A two-helix minibinder against an HTH LytTR-type domain

The target was an HTH LytTR-type domain-containing protein from Eubacteriales: MKIFVKDKMNLSETEVEIRCKERDTEVEAVLEAVKSVSYTLLGEKENGDKEPVRISRVLYFEAVDRNVFAYTTDNFYRVKRTLYDLEDYLTEKHFVRISKSTIVNLKAVKSVAPEDGRRLKLLLRNGEWIVVSRNYVSDFKTGIGMKEAK

The starting binder had 65 residues: SAEAFLRHLRARAARNVAIYVELLERIEESGSPGAPELYDEVEASLERVPRLFPRREEQMREFFQ

Predicted starting complex, target first:
């Protein structure tokens, strides 16, 4: 299978095209993987407007008080979900709980560095750093495939 | 509460700035910065990342009106 990515500056949204001789089992598996990145949550903006937010664009979720927020590259949205509900919804979609208050999109992590107190800090693709709490470091490493390495 | 959340945002903003300042200082102290792309990326982040937090604070105030 050949994979091509072409930047087009005039697109309003990302497009995916699958070119194949026939729609076989391999093509169906690729299509399902592509569909899974388009899963959405209803996000509320500060002006009260609501819109679907693709979970693939969410860098992390954070709970503060009784509110949960989804952060994208430049914006954030209130979502009417608990972190427990989000963990279930995001099962096997590359999100991992990294503290009592935070779930990170593993695909948004550019790098991992140590932090004091046996914690980690993560560089996200928007340039922001967030912290993995000590009790969640093992789960985070398992999520990125590092726990088995020594 | 809104005030607790704003305090949290400000603390995170300060930590992010401190991380980038420390990275830049280490690059400069080495006397031989890494690839120029790394130096430029750190400088761009020092400009971009602090702008995220005031925007978030403004939006958060609207949520709690």

The site lay mostly on the target's strands. Target W129 met binder N16, I19 and Y20. The target's acidic E62 and E128 engaged binder H8, R12 and R56, while a nonpolar patch of target V64, F69 and F76 received binder F5, M60 and F63. Every structure and effect on binding here was computed by a prediction model, not measured.

We begin with R56Q, which left predicted binding about the same. The arginine had formed a hydrogen bond with target Y60 and a salt bridge with E128, and rested against Y71 and F76. Glutamine only grazed those last two rings, so the polar links appeared dispensable. The starting sequence remained the working design.

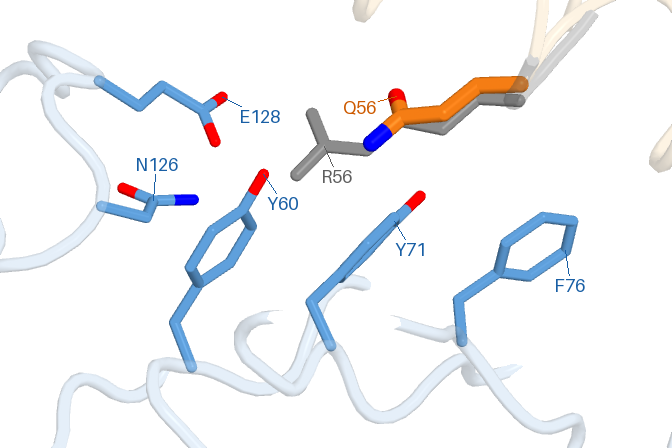
R56Q near target Y60, Y71, F76 and E128, with the old side chain gray, the new one orange and target residues blue. Only one of the repeated predictions is pictured each time, with dashes for its possible hydrogen bonds; some don't hold up in repeat predictions, and the text doesn't count them.

I19R was predicted to diminish binding sharply. Isoleucine, on the first helix, had lain against target W129, and with arginine the binder could not be placed reliably. A flexible, charged side chain was probably a poor cover for that broad ring.

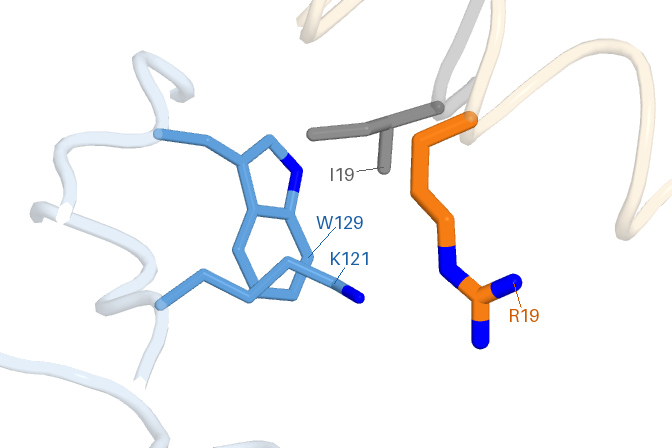
I19R overlaid on the earlier pose, beside target K121 and W129.

With R56E, predicted affinity was far lower, and no dependable complex emerged. Since glutamine had been tolerated here, losing the salt bridge seemed an insufficient explanation. More likely, the new negative charge repelled target E128.

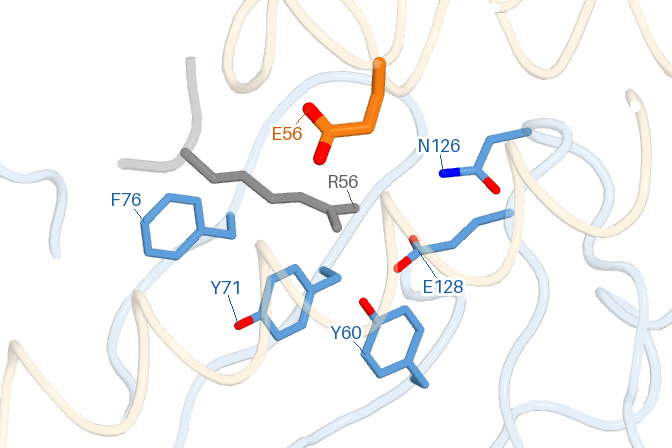
R56E on the earlier pose, among target Y60, Y71, F76 and E128.

V49Y made a much poorer predicted binder. This second-helix valine had sat against target G127, where the surface is essentially backbone. The variant's placement was uncertain, but a tyrosine ring may have been too large for so close an approach.

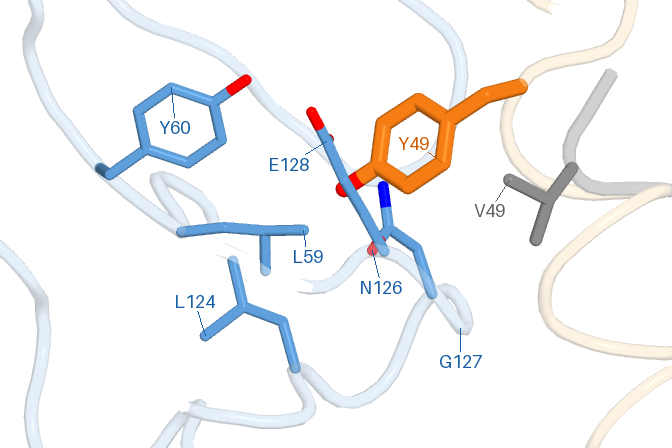
V49Y superimposed on the earlier pose, near target N126, G127 and E128.

F5L brought no real change in predicted binding and was set aside. Leucine kept phenylalanine's contacts with target V64 and F69 and added D65, while binder H8 gained contact with target V64. This patch apparently did not require an aromatic partner at position 5.

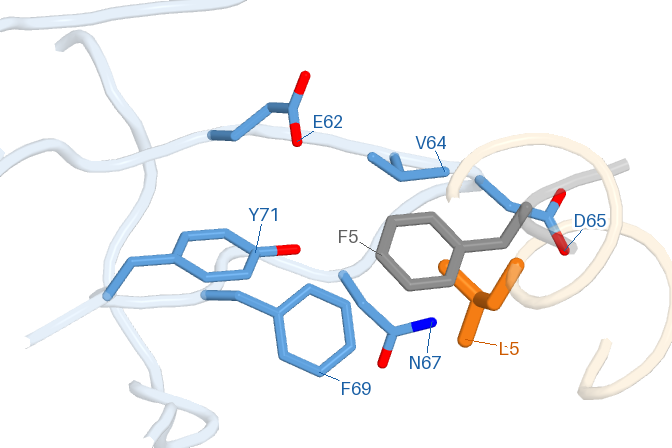
F5L beside target V64, D65 and F69.

R15Q+Q59G was predicted to boost binding greatly and became the working design. Binder R15 had leaned on target V131, while binder Q59 had hydrogen-bonded to target E46 and touched F76. Their replacements hardly reached those partners. Binder R12 also lost its hydrogen bond to target Y60, and binder E41 its salt bridge to target K110. These losses did not explain the gain, and neither swap could be credited alone.

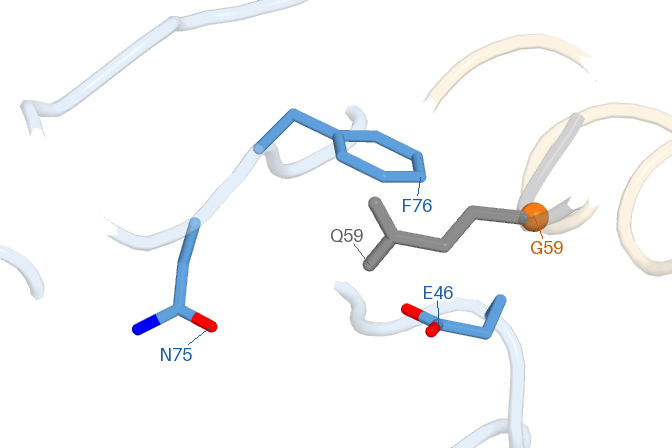
Q59G near target E46, N75 and F76.

With H8V, the modelled interface deteriorated badly. Histidine had nestled against target E62 and formed a hydrogen bond to it. Valine's side chain cannot bond to a carboxylate, which may be why the design found no convincing fit.

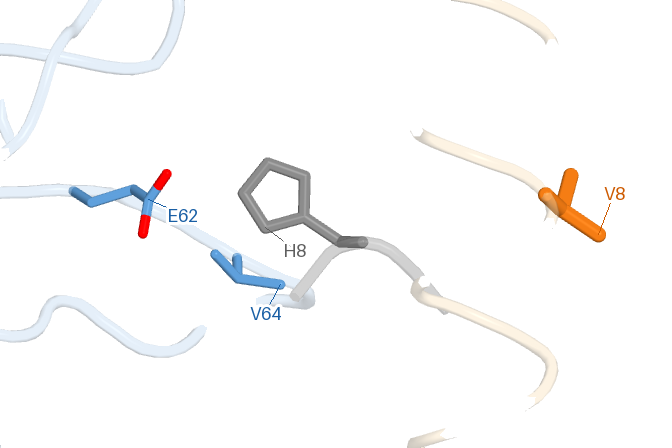
H8V on the earlier pose, beside target E62 and V64.

L52S was computed to be highly unfavorable, leaving the binding arrangement unresolved. Leucine had only brushed target N126 and E128, so direct contacts offered little explanation. Serine, being small, polar and less suited to helices, perhaps weakened the second helix.

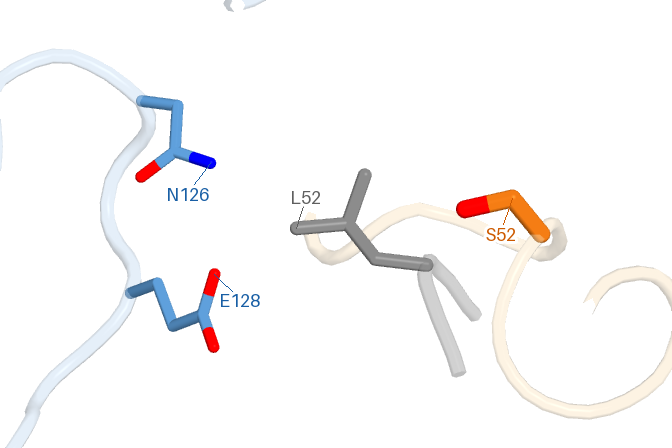
L52S overlaid on the earlier pose, near target N126 and E128.

Predicted affinity held steady with M60L. Leucine covered target F69 and F76 as methionine had, suggesting that either nonpolar side chain suited these rings. The working design kept methionine.

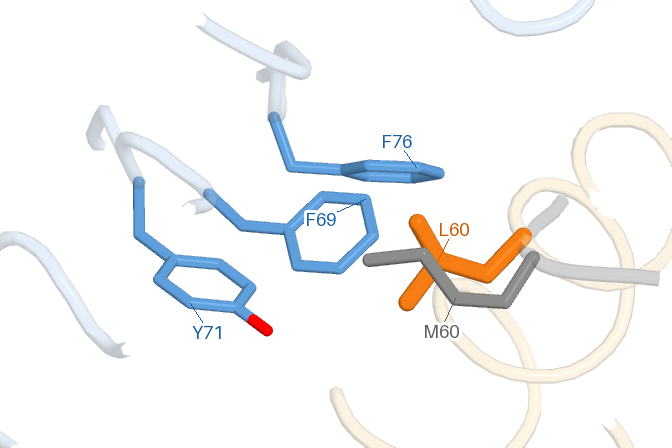
M60L with target F69, Y71 and F76.

F63Y lowered predicted affinity steeply. Near the binder's end, phenylalanine had fitted among target E44, K45, E46, F69, F76 and R78. Tyrosine adds only a hydroxyl, yet it yielded no trustworthy complex. The pocket may have lacked room or a bonding partner for that group.

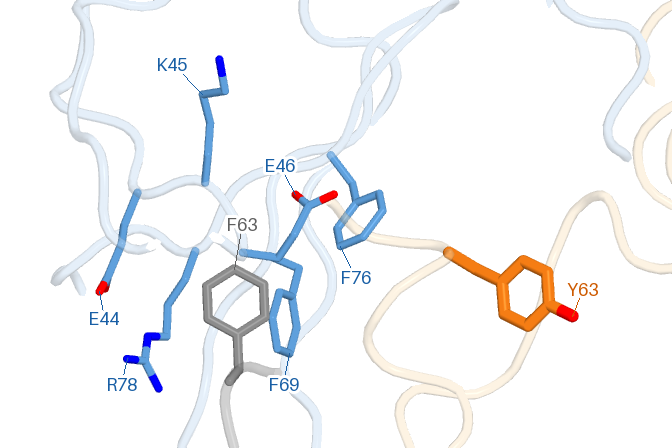
F63Y on the earlier pose, among target E44, K45, E46, F69, F76 and R78.

Q15N gave a far poorer predicted binder, with no settled position on the target. Glutamine had made only glancing contact with target V131, so the contacts left this unexplained. Asparagine's weaker tendency to form helices was one possible cause.

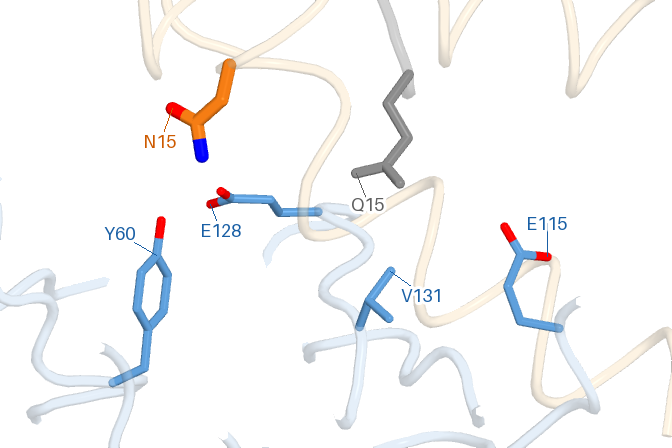
Q15N superimposed on the earlier pose, near target Y60, E115, E128 and V131.

F63I was predicted to diminish binding severely, and the binder's placement became doubtful. Shorter and branched, isoleucine probably could not fill the space that the flat ring had occupied beside target F69, F76 and R78. Together with the tyrosine result, this suggested a pocket selective for both shape and polarity.

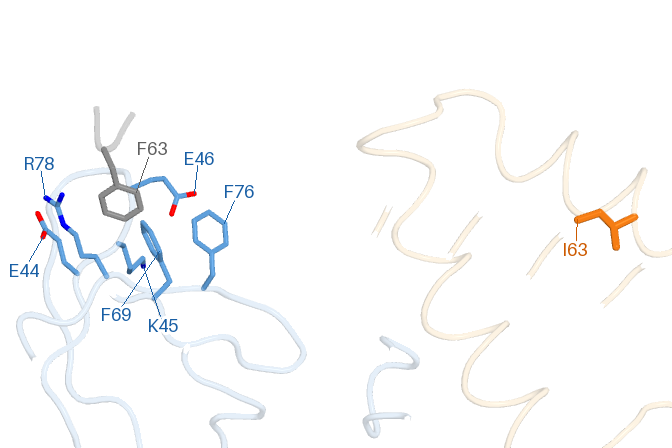
F63I on the earlier pose, among target E44, K45, E46, F69, F76 and R78.

P50K was computed to be favorable and joined the working design. Neither residue made lasting contact with the target, and binder R48 lost a hydrogen bond to the backbone of target N126. The benefit may have arisen within the binder: proline lacks the backbone hydrogen that helical bonding needs, whereas lysine sits comfortably in a helix.

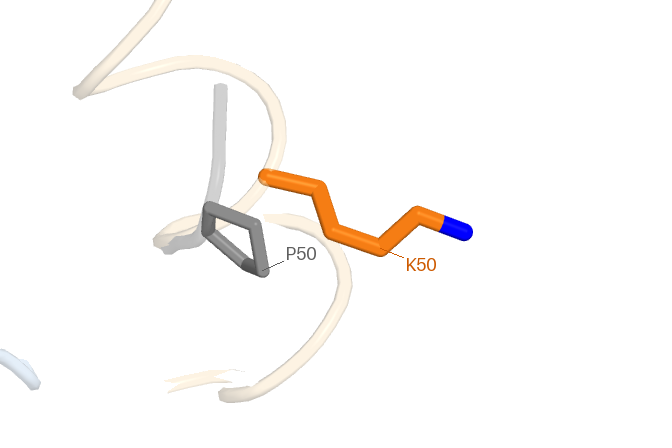
P50K, with no target residue near enough to draw.

The binder swap E62R made little difference to predicted affinity and was not kept. Glutamate had touched target E46 despite their like charges, and arginine turned that contact into a salt bridge. An attractive-looking charge pair thus brought no clear benefit, perhaps because water screened it.

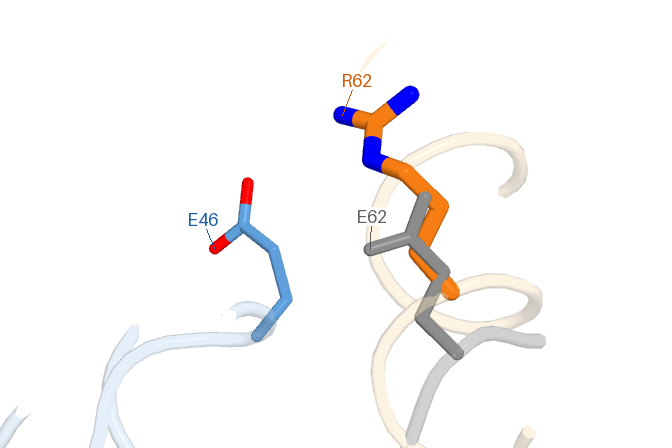
Binder E62R beside target E46.

The modelled interface deteriorated drastically with R12E. Arginine had formed salt bridges with target E62 and E128 and a hydrogen bond to the backbone of W129. Glutamate gave no credible bound structure, presumably because it put a third negative charge between two acids.

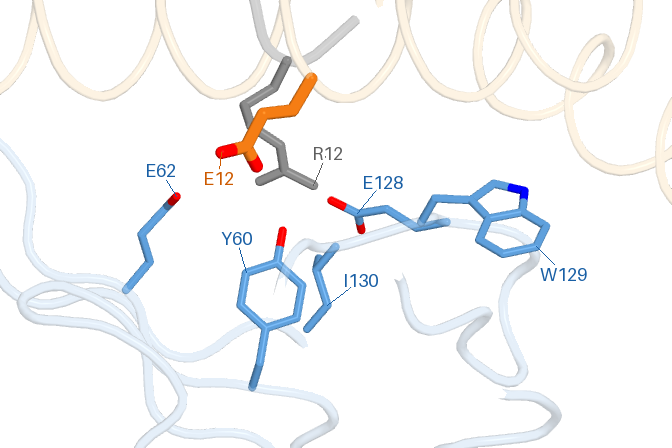
R12E overlaid on the earlier pose, near target Y60, E62, E128 and W129.

With F5V, the modelled interface improved, and the swap was kept. Valine still touched target V64 and F69. Elsewhere, binder A4 gained contact with target D65 and binder L23 with target W129, while binder V49, R56 and F63 lost contact with target G127, F76 and F69, respectively. Since leucine had been neutral, valine's still smaller size may have let the helices settle differently.

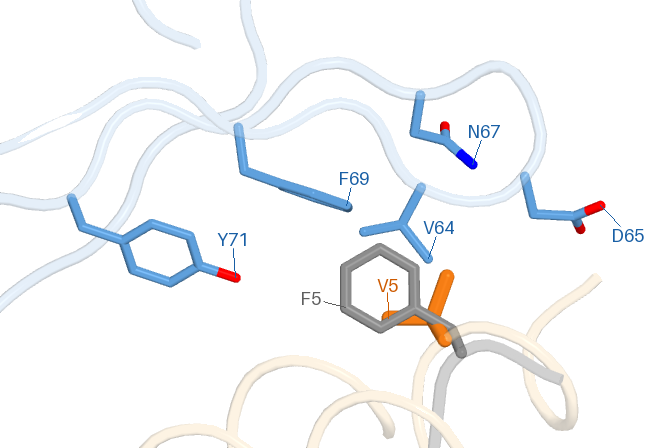
F5V beside target V64, D65 and F69.

The best design overall, a far better predicted binder than the start, carried F5V+R15Q+P50K+Q59G: SAEAVLRHLRARAAQNVAIYVELLERIEESGSPGAPELYDEVEASLERVKRLFPRREEGMREFFQ

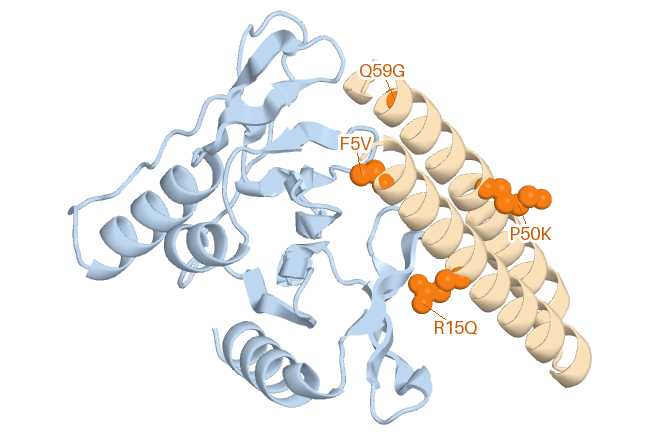
The final complex, with the target pale blue, the binder pale orange and the side chains changed from the start as orange spheres.

So what did this target want from a binder? At its acidic center, the predictions favored binder R12 between target E62 and E128, with binder H8 offering a hydrogen bond alongside. They disfavored glutamate at binder positions 12 and 56, although 56 accepted neutral glutamine. Around target W129, they favored nonpolar binder I19 over arginine. Binder N16 and Y20 bonded to the target backbone nearby, but were never varied.

On the nonpolar patch, the predictions favored a compact valine at binder position 5, methionine or leucine at 60, and phenylalanine rather than tyrosine or isoleucine at 63. Elsewhere in the binder, they favored Q15 together with G59, and lysine over proline at 50. They warned against bulky tyrosine at 49, asparagine at 15 and serine at 52, the last two a reminder that a residue making little contact could still matter greatly to predicted binding.